The target was a helix-turn-helix protein from Eubacteriales.

Target sequence: MSENTNRVLLRMQELLAERDWSIYKLAKESDIPYSSVNNIFIRNTCPTIVSLEKICKGFDVTLSEFFSYDTPIKQRTDLSTKERKIIHKYRELPRNDKKILEAYLDGLLKK

Starting nanobody, numbered sequentially along the chain: QVQLQESGGGLVQAGGSLRLSCAASGSTHRIQSSGWYRQAPGKEREFVAGILSSGSTTYADSVKGRFTISRDNDTVYLQMNSLKPEDTAVYYCAATLYFINPRSGLYLYWGQGTQVTVSS

Predicted structure:
Amino acid sequence: MSENTNRVLLRMQELLAERDWSIYKLAKESDIPYSSVNNIFIRNTCPTIVSLEKICKGFDVTLSEFFSYDTPIKQRTDLSTKERKIIHKYRELPRNDKKILEAYLDGLLKK
Amino acid sequence: QVQLQESGGGLVQAGGSLRLSCAASGSTHRIQSSGWYRQAPGKEREFVAGILSSGSTTYADSVKGRFTISRDNDTVYLQMNSLKPEDTAVYYCAATLYFINPRSGLYLYWGQGTQVTVSS
Repeated sequence: MSENTNRVLLRMQELLAERDWSIYKLAKESDIPYSSVNNIFIRNTCPTIVSLEKICKGFDVTLSEFFSYDTPIKQRTDLSTKERKIIHKYRELPRNDKKILEAYLDGLLKK
Repeated sequence: QVQLQESGGGLVQAGGSLRLSCAASGSTHRIQSSGWYRQAPGKEREFVAGILSSGSTTYADSVKGRFTISRDNDTVYLQMNSLKPEDTAVYYCAATLYFINPRSGLYLYWGQGTQVTVSS
């Protein structure tokens, strides 16, 4: 009961510390009011499923990754900061522009 | 990114005093909450005292009036007076990067512990 809530809140702290984020930064990235996120820690309460899904989106992790308490995130994502930025830009491209980028990269690799 | 090391434990007669120290190293400027917990053999770890970077302090009822938590830069202290055999335990220092409820135990970083033994 409180042990399960404690592990969720500790996991949130782990992910915040990895990113060097404040509670305010998490609230912004999760689209959750600052007071709501802050109260989770102050009141030691379990977030709702809806809130947890938003928090995971803010951290850019899946629920599976969130609950993998003993598995470091960086083992699953071995990409550098620069590589992660490139992937985010690619995901925002329209489908036709993705094809153009892929062809360009193939050309640079002489394939 | 924070490492904690306790010191100052030992054997003391009932009624005596000890002062525990918790030295922090690493990213210590980011610490917002610190505290002391203790665990006696066969018992669950229990809250003793907590201190926030604001200076606010909290104590377990069993130690209130006898123990004082304080902080000086990167070192957190626990002054333990009027010690009782019931205070015999391993004392753990803890810290985290966020303001938390000190009784929650939601600290990211823990020391290795220091033994305090109070003989009757």

All structures and binding effects described here were computed, not measured.

The first round made the change S104->D in the binder's CDR3 loop, and the takeaway was that predicted binding improved. Serine had rested against the target's loop residue N44, and aspartate did the same, perhaps offering that amide a better polar partner. New packing also appeared elsewhere: the binder's R30, L97 and L106 settled against the target's D20, A17 and L10, respectively. The gain may therefore have come from a better overall seating. This variant became the working design.

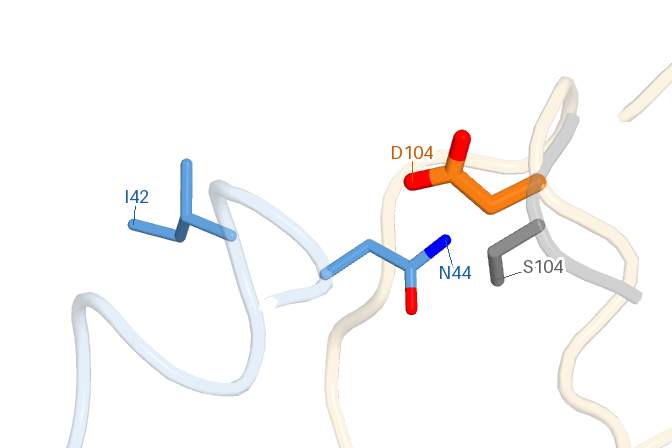
S104->D beside the target's I42 and N44, with the old side chain in gray, the new one in orange and target residues in blue. The close-ups each come from a single predicted structure, whose polar contacts are dashed; the discussion ignores those that don't recur across predictions.

Relative to the working design, D104->E was predicted to disfavor complex formation. Glutamate kept the negative charge but carried it one methylene farther out. The packing against the target's N44 gave way to a hydrogen bond from the binder's backbone, which suggested that reach mattered here and that charge alone was not enough. D104 was retained.

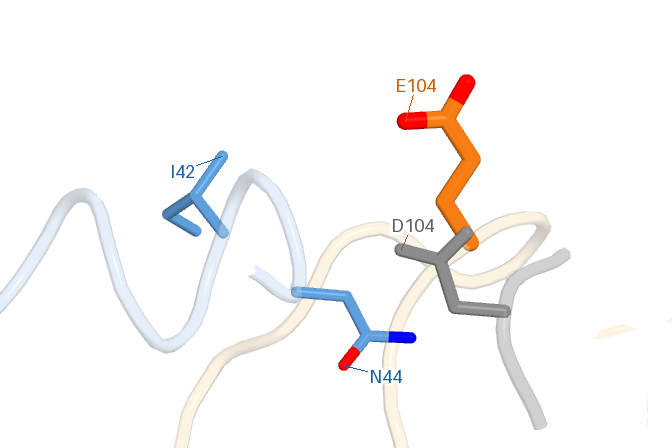
D104->E, shown with the target's I42 and N44.

For the N101->F variant, also in CDR3, the computed affinity declined sharply. N101 had only grazed the target's F41 and I42, yet with phenylalanine the binder could not be placed reliably. Such faint contacts did not explain the loss. The asparagine may have helped shape the loop, or the ring may have found no room. The change was discarded.

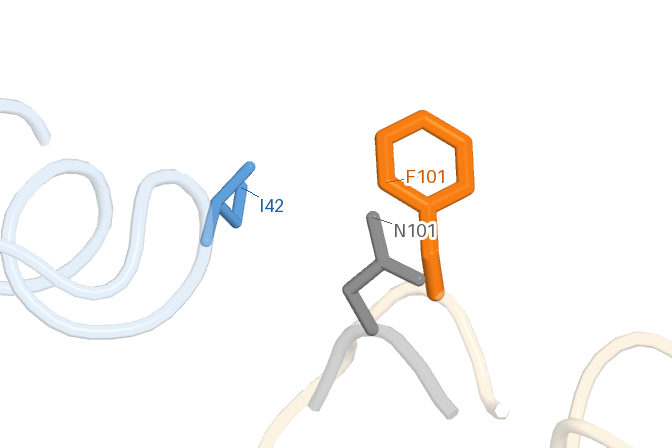
N101->F near the target's I42.

With D104->Y, the modelled complex seemed more loosely bound. Tyrosine lay against the target's N44 as aspartate had, so its much larger surface brought no new partner. Merely touching N44 was apparently less useful than meeting it with a small charged group, and the working design kept its aspartate.

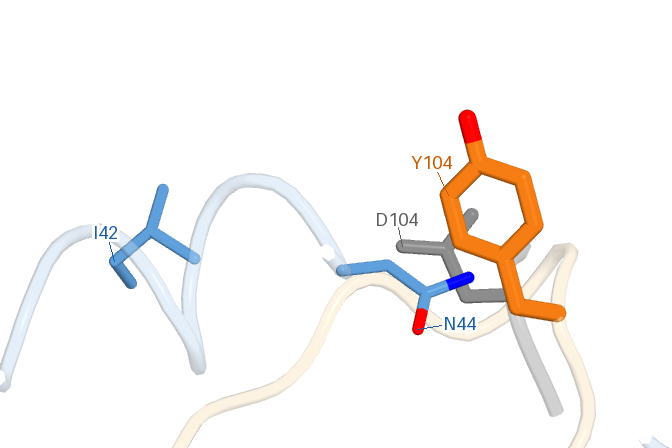
D104->Y alongside the target's I42 and N44.

The round that tried Y98->E in CDR3 amounted to a predicted setback. Tyrosine had nestled among the target's Q13, L16, I23 and F41 while hydrogen bonding to the target backbone at A17 and W21. Glutamate still lay against Q13, I23 and F41 and formed a hydrogen bond to Q13, but it gave up L16 and the backbone bonds. The binder's L106 also came away from the target's N6 and N44. A carboxylate probably suited this largely nonpolar patch less well than a ring tipped with a hydroxyl. Y98 stayed.

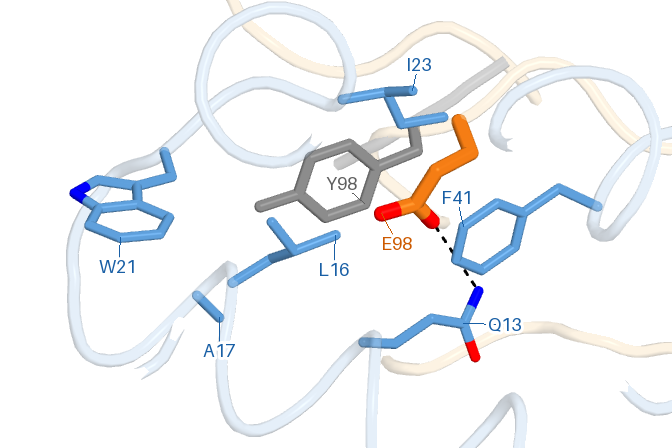
Y98->E among the target's Q13, L16, A17, W21, I23 and F41.

The takeaway for Y107->L, farther along CDR3, was that predicted binding deteriorated severely. The tyrosine had made only glancing contact with the target's L10, and the leucine variant yielded no trustworthy arrangement of the complex. Direct contact could not account for this, although the ring may have braced the binder's own loop. The change was not kept.

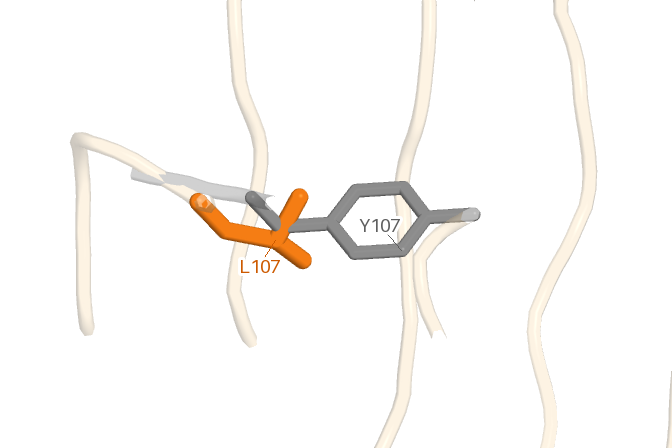
Y107->L, with no target residue near enough to be drawn.

Compared with the working design, Y109->I at the end of CDR3 seemed in the model to disfavor complex formation strongly. Y109 had merely brushed the target's A17, but with isoleucine the binding geometry became uncertain. Again the contacts offered little explanation. A beta-branched side chain may have been a poor substitute for an aromatic ring at the base of the loop, and Y109 remained.

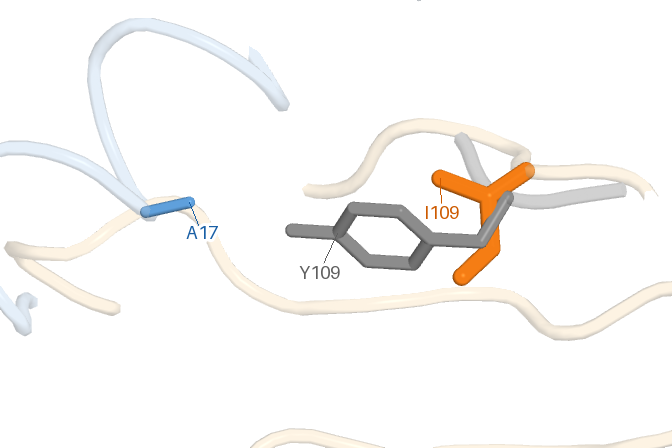
Y109->I near the target's A17, with the variant laid onto the earlier design's pose.

For the D104->P variant, the predicted affinity fell steeply. Where aspartate had leaned on the target's N44, proline left no dependable picture of the interface. Proline lacks a backbone NH and restricts the angles the chain can adopt, so it may have distorted this stretch of CDR3. The working design was unchanged.

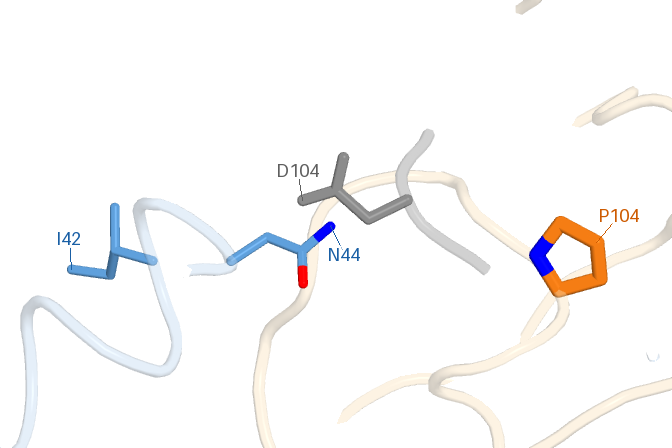
D104->P superimposed on the earlier design's pose, with the target's I42 and N44.

With L106->N in CDR3, the computed complex seemed more tightly bound. Leucine had lain against the target's N6, L9, L10 and N44, with its backbone hydrogen bonded to Q13. Asparagine preserved that bond and the L9 contact, and exchanged the remaining packing for hydrogen bonds to the backbone of N6 and to N44. Here a target helix met loops rich in polar groups, which an amide could plausibly satisfy better than a hydrocarbon. N106 joined D104 in the working design.

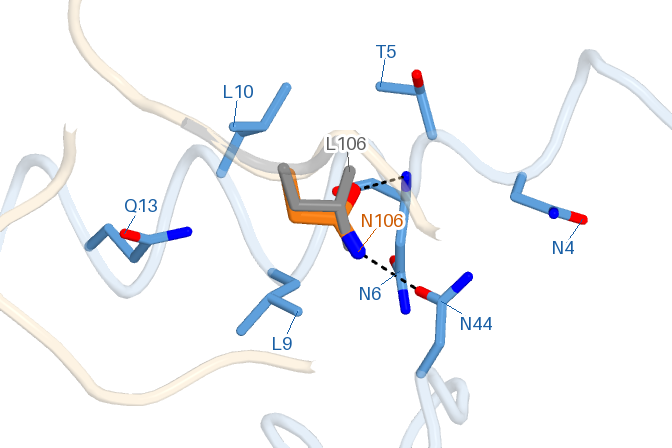
L106->N surrounded by the target's N4, T5, N6, L9, L10, Q13 and N44.

In summary, F99->V in CDR3 was a predicted improvement. Phenylalanine had only skimmed the target's F41 and I42, whereas the smaller valine sat against I42. The binder's Y98 lost its hydrogen bond to the target backbone at A17, but the design came out ahead regardless. A compact branched group may simply have fitted this nonpolar spot better than a broad ring. V99 was carried forward.

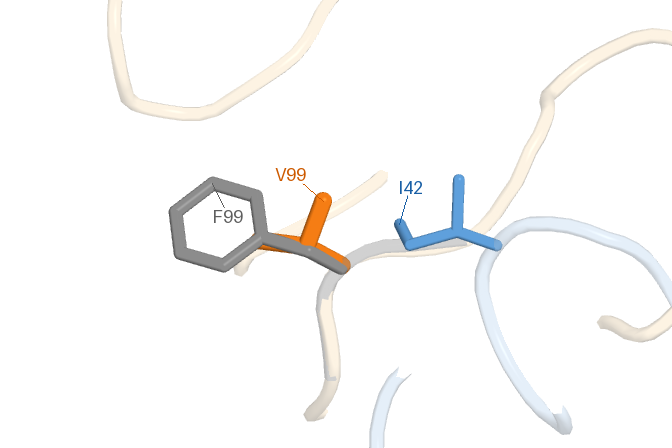
F99->V next to the target's I42.

For L97->T, also in CDR3, the takeaway was weaker predicted binding. Leucine had covered the target's A17, while the shorter, more polar threonine made no lasting contact with the target. The binder's R30 also lost its packing against the target's D20. An alanine projects very little from a helix, so its partner probably had to supply the reach. L97 was retained.

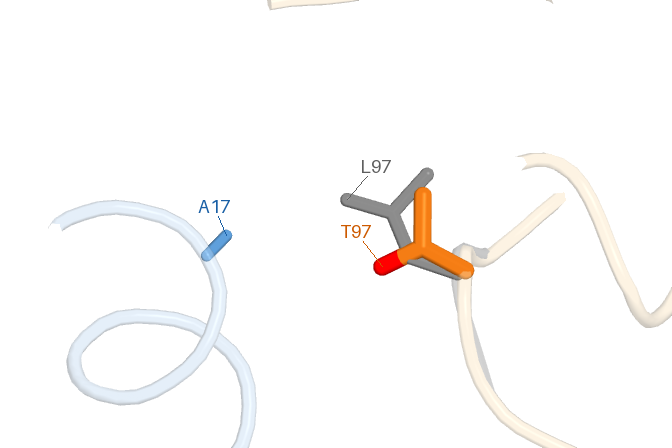
L97->T opposite the target's A17.

Relative to the working design, the CDR3 change L108->N was predicted to disfavor complex formation by a wide margin. Both side chains rested on the target's Q13, so the contacts did not explain the difference. One possibility was that leucine shielded this part of the helix from water, whereas asparagine paid to shed its own water without gaining a hydrogen bond to the target. The leucine stayed.

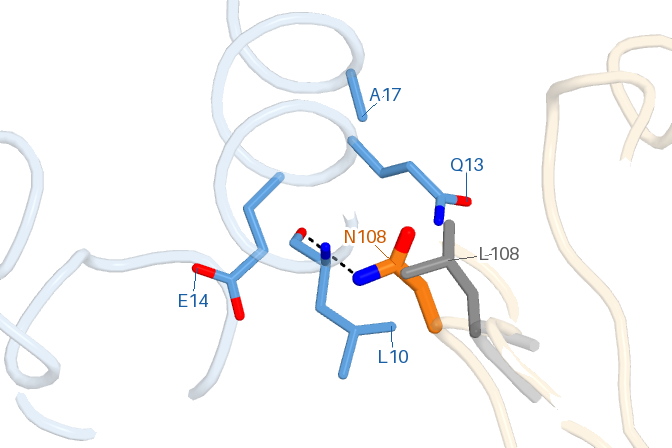
L108->N with the target's L10, Q13, E14 and A17.

For the D104->T variant, the expected affinity declined. Threonine maintained the contact with the target's N44, and a close approach of like charges, between the binder's framework residue E44 and the target's E3, disappeared. That apparent relief was not enough. Aspartate had now outperformed serine, glutamate, tyrosine, proline and threonine, suggesting that the position favored a short side chain and a negative charge together. D104 was kept.

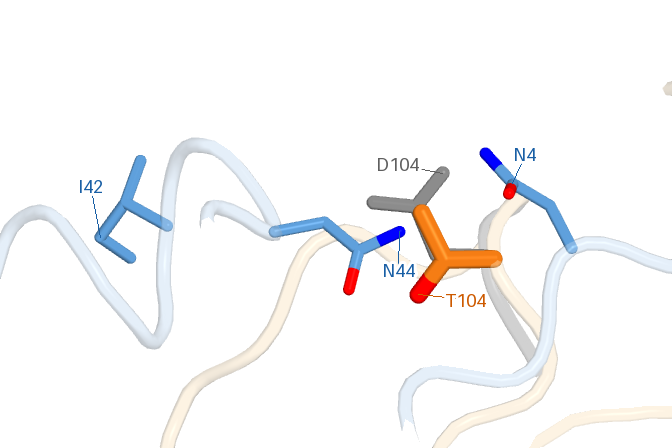
D104->T near the target's N4, I42 and N44.

With Y107->E, the modelled complex seemed far more loosely bound. The tyrosine's marginal contact with the target's L10 again gave little to go on, and the variant settled into no credible binding mode. Since a nonpolar and a charged replacement had both fared badly, the likelier cause was the loss of the tyrosine itself, perhaps as a support for CDR3. The change was dropped.

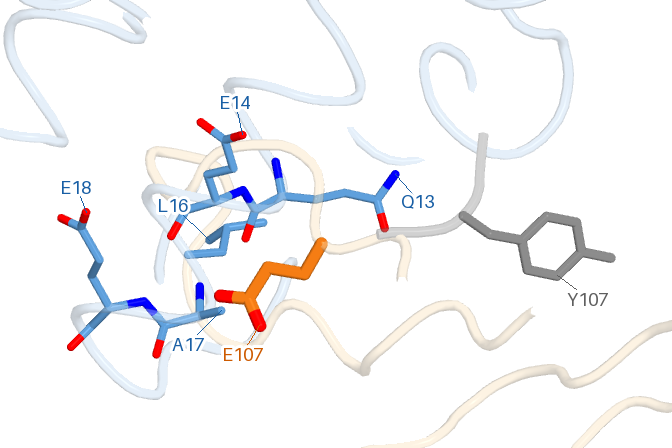
Y107->E laid onto the earlier design's pose, with the target's Q13, E14, L16, A17 and E18.

The reversal N106->L added up to a predicted setback. Leucine recovered its packing against the target's N6, L10 and N44, and kept both the L9 contact and the backbone bond to Q13, but it could not hydrogen bond to N6 or N44. The preference for asparagine thus held with V99 present, supporting the view that polar pairing was worth more here than broader nonpolar contact. N106 remained in place.

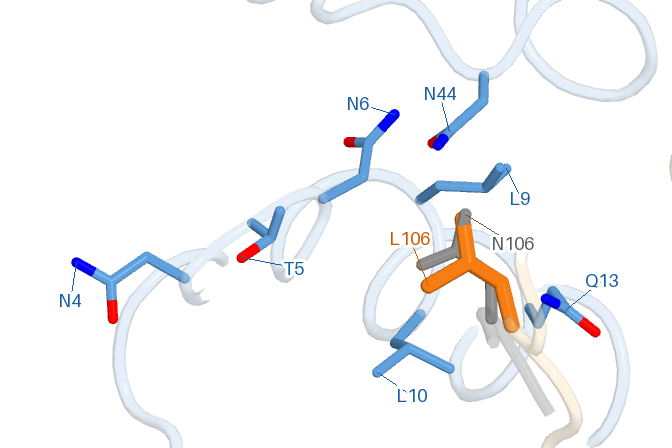
N106->L amid the target's N4, T5, N6, L9, L10, Q13 and N44.

The takeaway for R30->L, in the binder's CDR1, was that computed binding deteriorated. Arginine had lain against the target's D20 and formed a salt bridge with it, while leucine scarcely reached that residue. The binder's Y98 regained its hydrogen bond to the target backbone at A17, but this apparently did not repay the loss of the charge pair. R30 was retained.

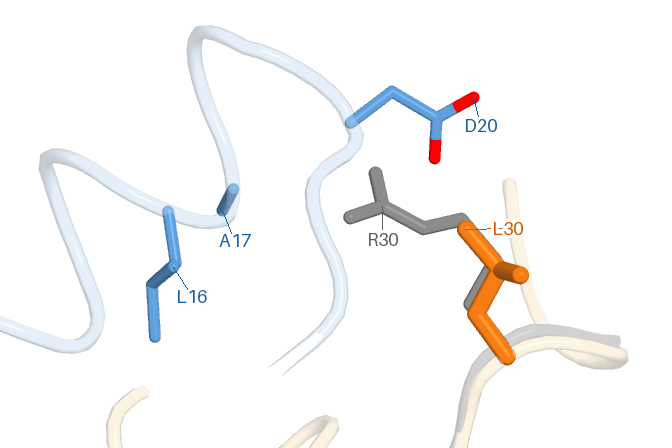
R30->L with the target's L16, A17 and D20.

Set against the working design, R30->K seemed to leave predicted complex formation about the same. Lysine preserved the salt bridge to the target's D20 without arginine's additional packing, and the bond from the binder's Y98 to the target's A17 backbone returned. Because that bond had also returned with leucine, the positive charge was the likeliest reason lysine held up. The working design kept arginine.

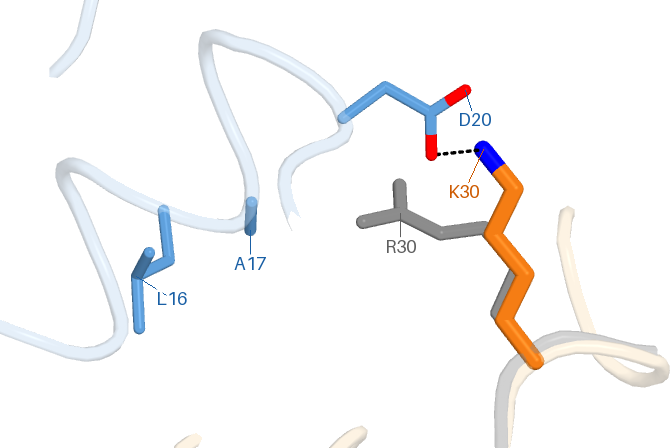
R30->K beside the target's L16, A17 and D20.

For the L97->E variant, the computed affinity dropped sharply. Leucine's packing against the target's A17 dwindled to a faint touch with glutamate. As with threonine, a nonpolar partner for the alanine had been removed. The larger penalty may have reflected the cost of bringing a carboxylate up to a methyl group on an already acidic stretch of the target. L97 stayed.

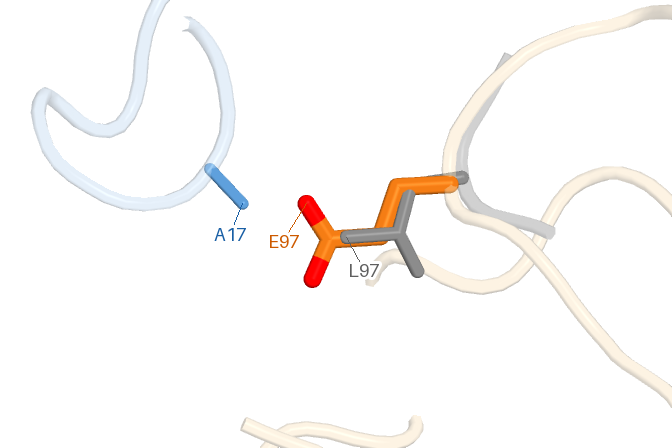
L97->E near the target's A17.

The best design overall carried S104->D, L106->N and F99->V. It was predicted to bind far better than the starting nanobody, although its interface was modelled with only moderate confidence.

Final sequence: QVQLQESGGGLVQAGGSLRLSCAASGSTHRIQSSGWYRQAPGKEREFVAGILSSGSTTYADSVKGRFTISRDNDTVYLQMNSLKPEDTAVYYCAATLYVINPRDGNYLYWGQGTQVTVSS

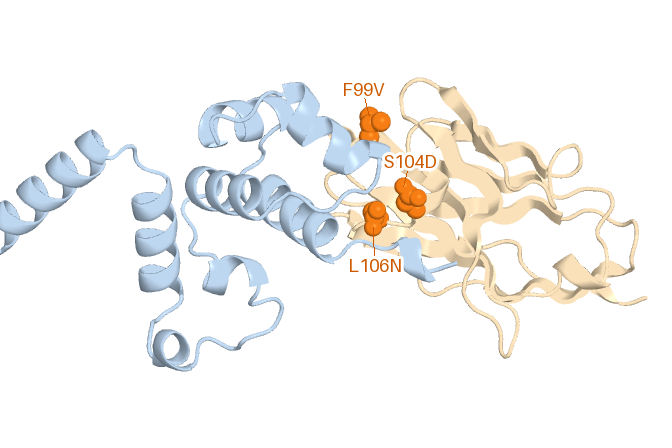
The whole final complex, with the target in pale blue, the binder in pale orange and the side chains that differ from the start as orange spheres.

Taken together, the predictions favored a binder that laid CDR3 along the target helix bearing L9, Q13 and A17 and reached across to F41, I42 and N44. The target's Q13 was the hub, hydrogen bonded by the binder's T96 and the backbone of N106 and flanked by its Y98 and L108. Binder position 98 did better with tyrosine than with glutamate, its ring covering nonpolar target residues while it bonded to the backbone of W21. Nonpolar side chains of suitable size were preferred nearby: leucine at 97 for the target's A17, valine at 99 for its I42 and leucine at 108 over its Q13. Toward the target's N6 and N44, short polar groups were favored, with aspartate at 104 and asparagine at 106. The target's D20 was best met by a positive charge at binder position 30, from either arginine or lysine.

The predictions argued against glutamate at binder positions 97 and 98, small polar replacements for L97 and L108, and proline or longer side chains at 104. They also favored leaving the binder's N101, Y107 and Y109 alone: these residues hardly met the target, yet every replacement tried brought a large loss in predicted binding.